Substitutions in a minibinder against a Lactobacillales N-acetyltransferase

Target N-acetyltransferase sequence: MSIIIRREEEKDQRAVEELTREAFWNIYHPGATEHLIVHQLRMQKHVIKDLNLVAEADGQLVGHIFYVASEITADGTRLPSLTFGPFSISPEHQGRGYGQELLEHSLSGGPRS

Starting binder sequence: LPFEIVLSSPDDDDVRVHFTPDGRVIVEGSRPDERTRYRNAMRVPSALWRDVADVVLRYARRRGLRARVRRARPR

The two are predicted to dock like this:
Amino acid sequence: MSIIIRREEEKDQRAVEELTREAFWNIYHPGATEHLIVHQLRMQKHVIKDLNLVAEADGQLVGHIFYVASEITADGTRLPSLTFGPFSISPEHQGRGYGQELLEHSLSGGPRS
Amino acid sequence: LPFEIVLSSPDDDDVRVHFTPDGRVIVEGSRPDERTRYRNAMRVPSALWRDVADVVLRYARRRGLRARVRRARPR
Repeated sequence: MSIIIRREEEKDQRAVEELTREAFWNIYHPGATEHLIVHQLRMQKHVIKDLNLVAEADGQLVGHIFYVASEITADGTRLPSLTFGPFSISPEHQGRGYGQELLEHSLSGGPRS
Repeated sequence: LPFEIVLSSPDDDDVRVHFTPDGRVIVEGSRPDERTRYRNAMRVPSALWRDVADVVLRYARRRGLRARVRRARPR
């Protein structure tokens, strides 16, 4: 069964933050902060809206990927800016290829080398 | 365990994908004109590192790139 990948909408924001908290819970430190980062980053004007994506399976949010980018140009060439954002698949839906589908979709839609 | 995947071709600079212990996956390389280097980072839970690595390796196979998995420095 394939997933549906679409832009995050306002109605999704609470569920996305909960999904992110669960995906990072106790992984790198006690608790998690990545859901707070998602909350804060949505208010940044440098958010790439076409790359703020959720994945749904059977009408349920199962994944989220989120990018923030900036660019620096000097003499027509420069190191590309850092892109930061959490990438999450709900723990109950991991191991089913959904993370690969969401990640590949985000890469086909964004600036890439 | 932190590691990296290095993608090589005879014609282009290596592309490096670092999986760091603090949860960042960092991609470094050059654009096709070789005058622009890039460094992009994404926070990824360790449970998804295999998914990300598999996507990277599939990309390498589709492009005919040589892929090597190496242990990365933690800092």

Every structure and outcome here was computed, and no binding was measured.

Trial 1. Asp54→Gly left predicted binding unchanged. In the binder's helix, Asp54 had hydrogen-bonded to target Gln100, which glycine could not do. Binder Asp51 gained contact with target Gly99, perhaps compensating, while binder Trp49 lost its hydrogen bond to target Tyr28. The starting design remained the template.

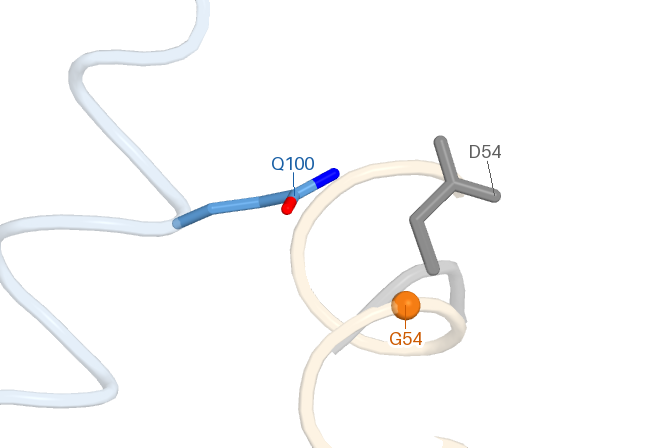
Asp54→Gly beside target Gln100, with the old side chain in gray, the new residue in orange and the target in blue. In every panel, a dashed line is a polar contact in that particular model; the description keeps to bonds found in a majority of the models.

Trial 2. Met42→Trp made no difference to the predicted interaction. On the binder's fourth strand, methionine had packed against target Ile65 and Phe87, whereas the bulkier indole lay against target Phe84. One hydrophobic contact may have offset the others. Binder Trp49 again lost its hydrogen bond, and Met42 was retained.

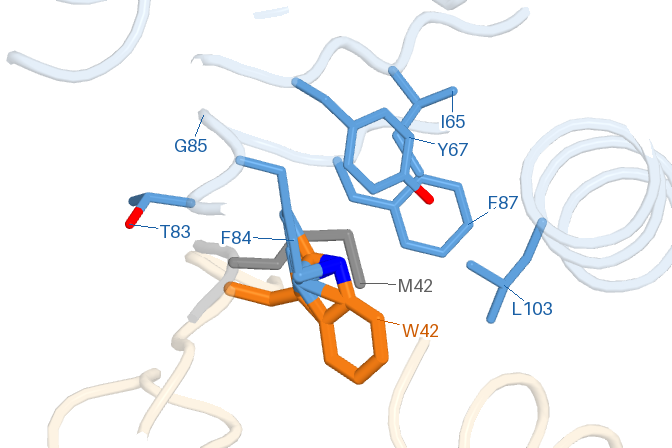
Met42→Trp among target residues including Ile65, Phe84 and Phe87.

Trial 3. Tyr59→Arg was predicted to improve binding. The helix tyrosine had made no stable contact, but arginine packed against target Glu104 and Leu107 and formed a salt bridge with Glu104. Its long, positively charged side chain apparently suited this mixed acidic and nonpolar patch. Binder Thr36 also met target Leu79, and this design became the template.

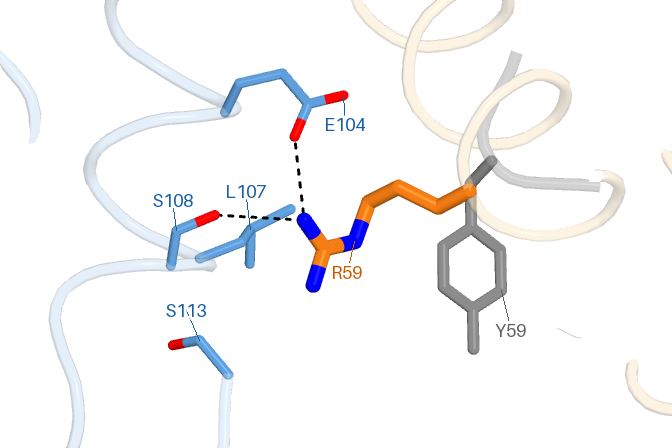
Tyr59→Arg with target Glu104, Leu107 and Ser108.

Trial 4. Modelled binding after Arg31→Gln was on par with that of the template. This loop arginine had only grazed target Pro80, and the shorter glutamine made no lasting contact, so there was probably little to lose at this stage. Arg31 stayed.

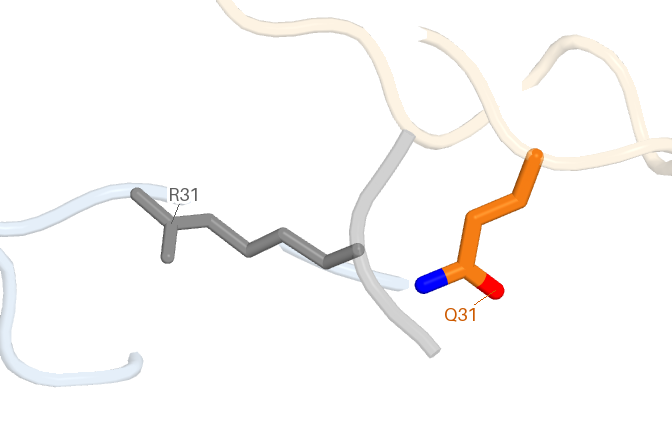
Arg31→Gln, with the old binder laid onto the new pose and no target residue close enough to draw.

Trial 5. Asp12→Arg and Ala47→Gly together strengthened predicted binding. Loop position 12 had no stable target contact either way, and helix position 47 only brushed target Gln94. New packing appeared elsewhere, including binder Arg31 against target Ile72 and binder Asp51 against target Gly99. Neither substitution could be credited alone, and both entered the template.

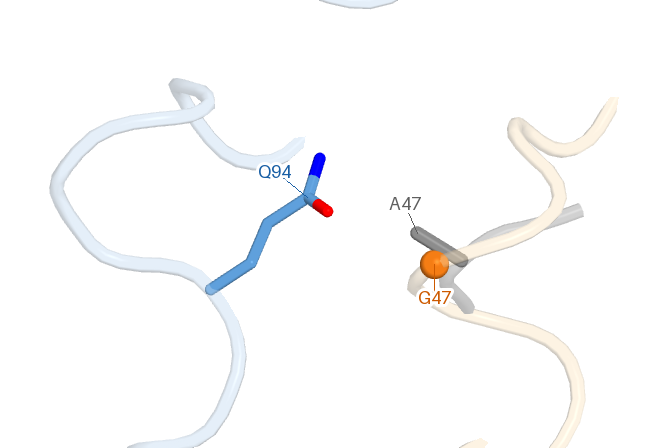
Ala47→Gly near target Gln94.

Trial 6. The thing to know about Gly47→Leu is that it greatly weakened the predicted interaction. Leucine packed against target Gln94, but the binder's Arg31 and Asp51 lost their contacts with target Ile72 and Gly99. Added bulk may have disturbed how the helix sat, so a new contact was no guarantee of progress. Gly47 was kept.

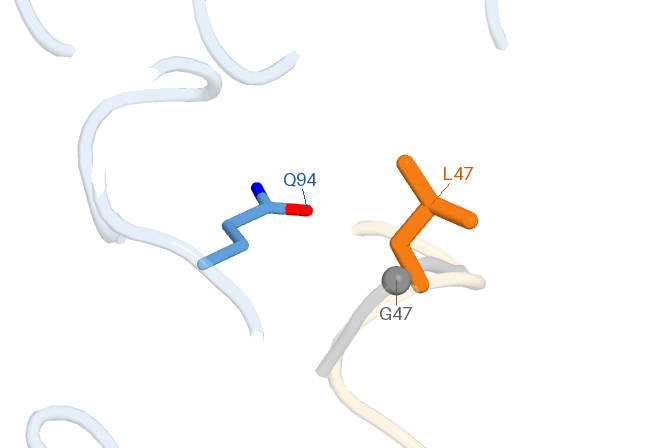
Gly47→Leu near target Gln94.

Trial 7. Met42→Phe with Val44→Ile was predicted to impair binding severely. Methionine had by now rested on target Phe84 and Phe87, while phenylalanine lay against target Leu82, Thr83 and Phe84. In the adjoining loop, isoleucine kept valine's backbone hydrogen bond to target Tyr28 but lost its packing on Phe87. Both positions thus left Phe87, a plausible cause, though their effects were not separated. The pair was discarded.

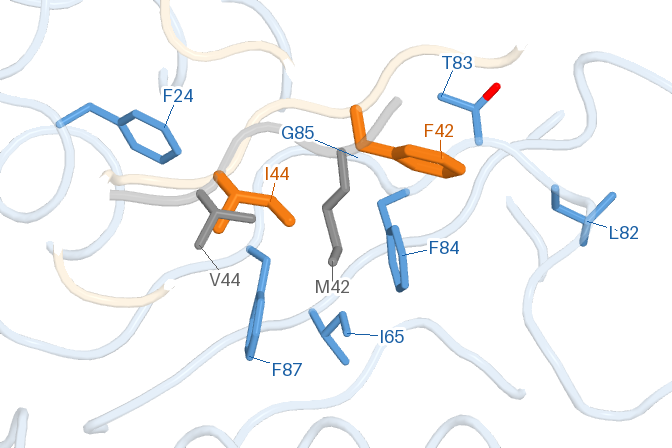
Met42→Phe and Val44→Ile with target residues including Leu82, Thr83, Phe84 and Phe87.

Trial 8. Computed binding after Leu48→Tyr was far worse than that of the template. This helix leucine had nestled among target Phe87, Ser88, Ile89 and Gln94. With tyrosine, the binder could not be placed reliably, suggesting that the site could not take a larger, more polar ring. Leu48 stayed.

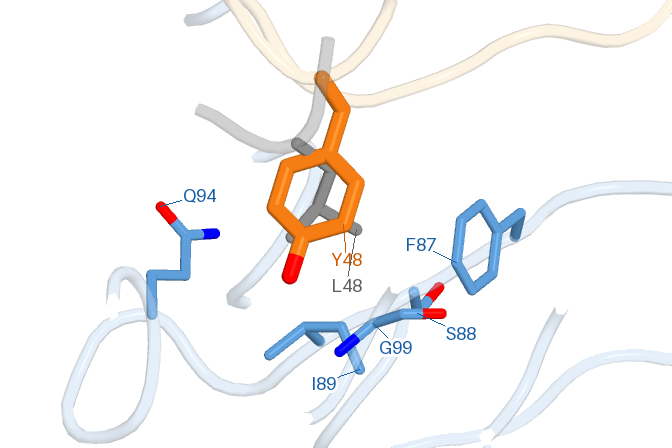
Leu48→Tyr with target Phe87, Ser88, Ile89 and Gln94.

Trial 9. Trp49→Phe strengthened predicted binding. The helix tryptophan had hydrogen-bonded to target Tyr28, whereas phenylalanine, which lacks a side-chain donor, only skimmed it. The contacts did not explain the gain, although the first two trials had also lost this bond without cost. Phe49 joined the template.

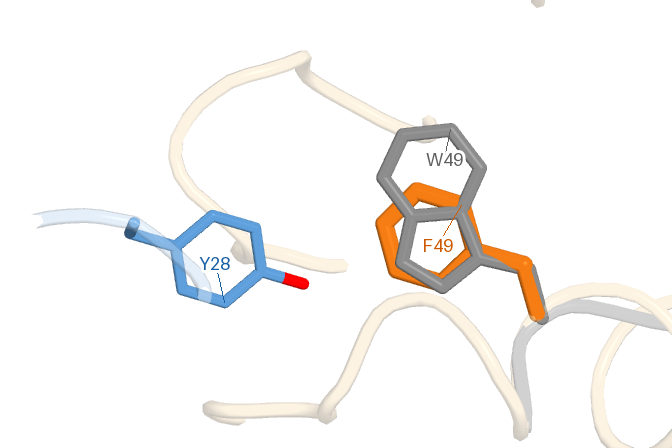
Trp49→Phe beside target Tyr28.

Trial 10. The thing to know about Ser46→His is that it left the modelled interaction much as it was. At the start of the binder's helix, both residues packed against target Tyr28 and hydrogen-bonded to it through the backbone, which may explain why the side chain mattered little. The template kept serine.

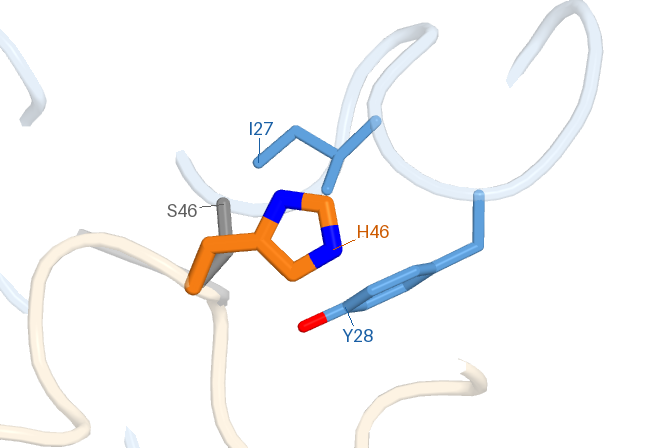
Ser46→His beside target Ile27 and Tyr28.

Trial 11. Glu28→Ala was predicted to impair binding sharply. Neither residue, on the binder's third strand, had a stable target contact. Yet the binder shifted, and its Arg31 lost packing on target Leu79 and a hydrogen bond to the backbone of target Pro80. The glutamate may have supported that loop indirectly, and it was retained.

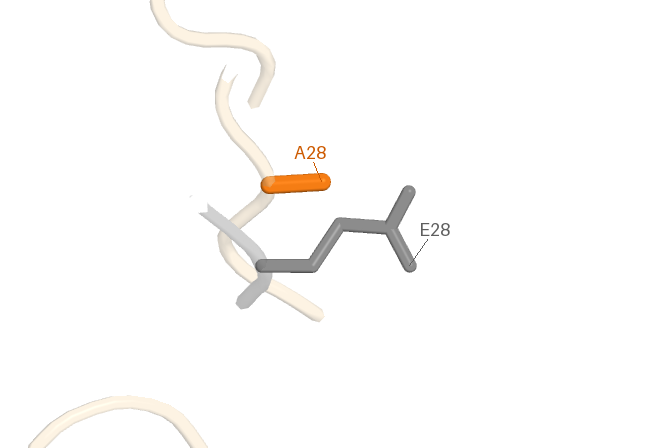
Glu28→Ala, with no target residue close enough to draw.

Trial 12. Predicted binding after Arg73→Pro matched that of the template. This loop position near the binder's C-terminus did not engage the target with either residue, which probably explains why losing a charge and stiffening the backbone had little effect. Arg73 stayed.

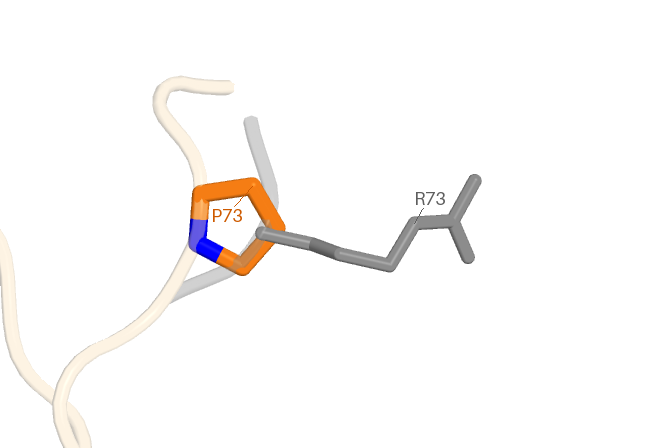
Arg73→Pro, with no target residue close enough to draw.

Trial 13. Tyr38→Gln greatly weakened predicted binding. Neither side chain on the fourth strand held a steady target contact. However, binder Arg31 lost its hold on target Leu79 and Pro80, and binder Asn40 left target Phe84. The effect seemed indirect, and the substitution was not adopted.

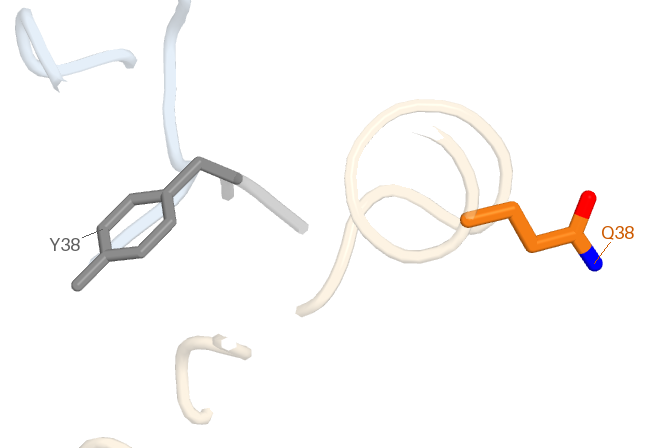
Tyr38→Gln, with the old binder laid onto the new pose and no target residue close enough to draw.

Trial 14. Asp22→Glu, Glu34→Gly, Tyr38→Gln and Ser46→His together strengthened the predicted interaction. In the binder's loops, position 22 still grazed target Tyr28 and position 34 made no stable contact. Gln38 now packed against target Ile72 and hydrogen-bonded to target Ser81, while His46 added packing on target Ile27. Alone, Gln38 had been harmful and His46 neutral, so their value apparently depended on context. Perhaps the flexible glycine let the neighboring strand settle differently. All four were carried forward.

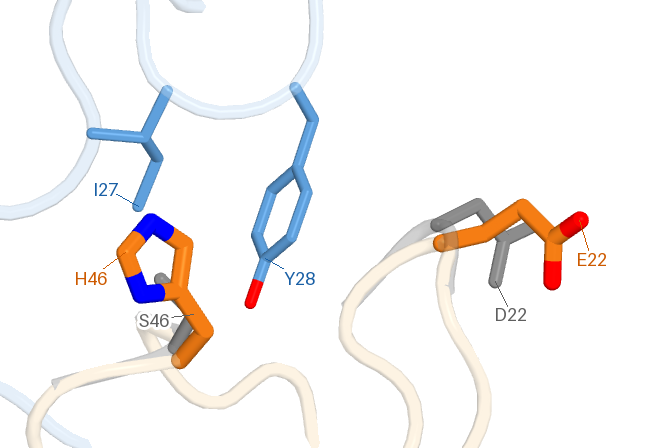
Ser46→His and Asp22→Glu with target Ile27 and Tyr28.

Trial 15. Arg43→Ser with Arg59→Pro was predicted to be very damaging to binding. On the fourth strand, Arg43 had packed against target Phe24, Ile37 and Pro86, formed a salt bridge with target Glu34 and made a backbone-to-backbone hydrogen bond with target Phe87. Arg59 had engaged target Glu104, Leu107 and Ser108. No reliable binding arrangement emerged without them. Lost charges or a proline-distorted helix could have been responsible, and both arginines were kept.

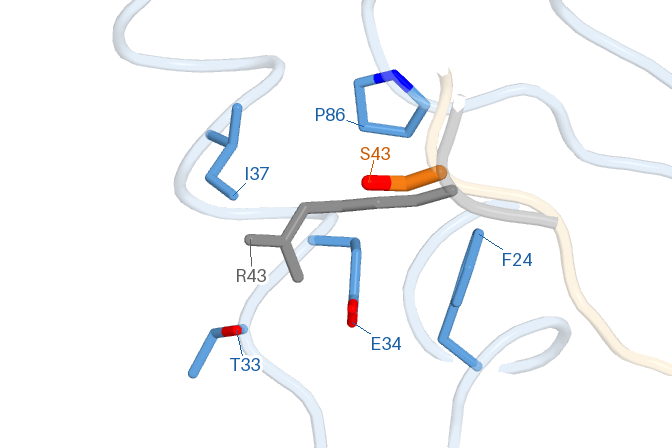
Arg43→Ser with target Phe24, Glu34, Ile37 and Pro86.

Trial 16. Modelled binding after Gly47→Lys was worse than that of the template. Like glycine, lysine made only a glancing contact with target Gln94, so the contacts offered no explanation. Taken with the leucine result, this suggested that large side chains were unwelcome here. Gly47 stayed.

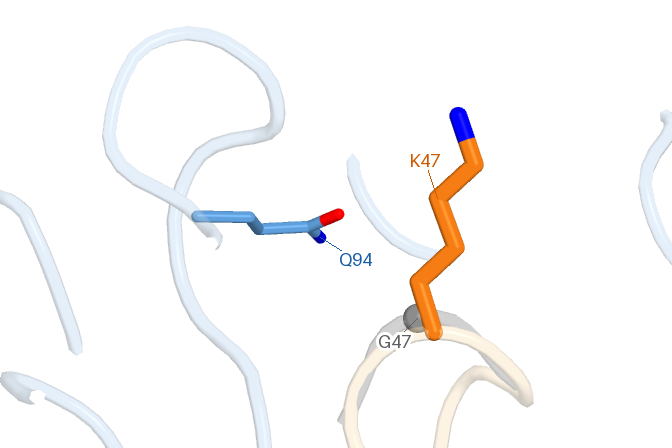
Gly47→Lys near target Gln94.

Trial 17. Arg59→Trp weakened predicted binding by a large margin. Tryptophan merely brushed target Leu107 and Arg112, giving up the salt bridge to target Glu104 and the hydrogen bond to target Ser108. New bonds from binder Arg35 to target Asp75 and binder Asp51 to target Gln100 did not make up for it. Like the original tyrosine, this aromatic side chain seemed unable to match arginine's reach and charge. Arg59 was retained.

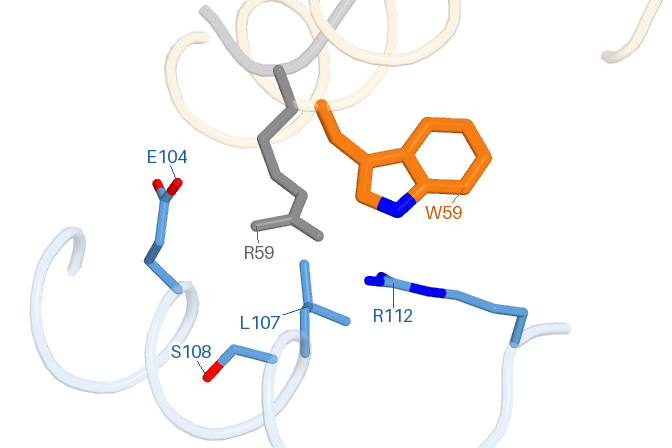
Arg59→Trp with target Glu104, Leu107, Ser108 and Arg112.

Trial 18. The thing to know about Arg43→Leu with Leu48→Thr is that the pair greatly weakened the computed interaction. Leu43 kept the backbone bond to target Phe87 and packing on target Phe24 and Pro86, but lost target Ile37 and the salt bridge to target Glu34. The smaller, polar Thr48 touched only Phe87, and binder Gln38 lost its bond to target Ser81. Either substitution might have caused the drop, and neither was kept.

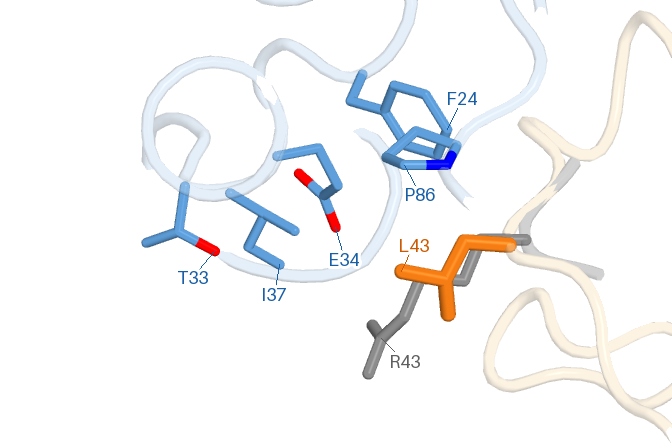
Arg43→Leu with target Phe24, Glu34, Ile37 and Pro86.

Trial 19. Glu22→Lys was predicted to make no difference to binding. Both loop residues only skimmed target Tyr28, so charge at this peripheral position seemed unimportant. Binder Val55 lost packing on target Glu104 without evident cost, and Glu22 stayed.

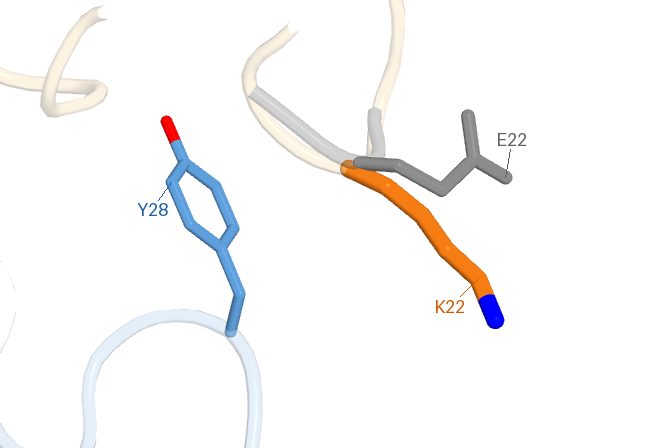
Glu22→Lys near target Tyr28.

The best design came from trial 14. It carried Asp12→Arg, Asp22→Glu, Glu34→Gly, Tyr38→Gln, Ser46→His, Ala47→Gly, Trp49→Phe and Tyr59→Arg, and its predicted binding was far better than that of the starting design, with a confidently modelled interface.

Final binder sequence: LPFEIVLSSPDRDDVRVHFTPEGRVIVEGSRPDGRTRQRNAMRVPHGLFRDVADVVLRRARRRGLRARVRRARPR

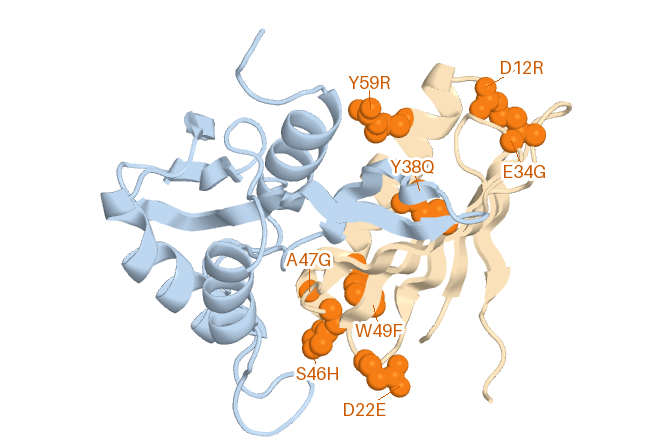
The whole final complex, with the target in pale blue, the binder in pale orange and side chains that differ from the start as orange spheres.

For this target, the predictions favor a well-fitted hydrophobic center around target Phe84 and Phe87, supplied by binder Met42, Val44, Leu48 and Val52. Backbone hydrogen bonds frame it, from binder position 43 to target Phe87 and from positions 44 and 46 to target Tyr28. They also favor long, positive side chains facing the target's glutamates: binder Arg43 at target Glu34, and binder Arg59, alongside Arg58 and Arg62, at target Glu104. At the edge, binder Arg31, Thr36 and Gln38 cover the target strands from Ile72 to Ser81, although Gln38 was favored only with its accompanying substitutions.

The predictions argue against bulk at binder position 47, tyrosine at 48, aromatics at 59 and combinations that pull away from target Phe87 or give up Arg43. Binder positions 22, 54 and 73 tolerated the changes tried, but the loss seen with binder Glu28→Ala suggests caution even with residues that make no steady target contact.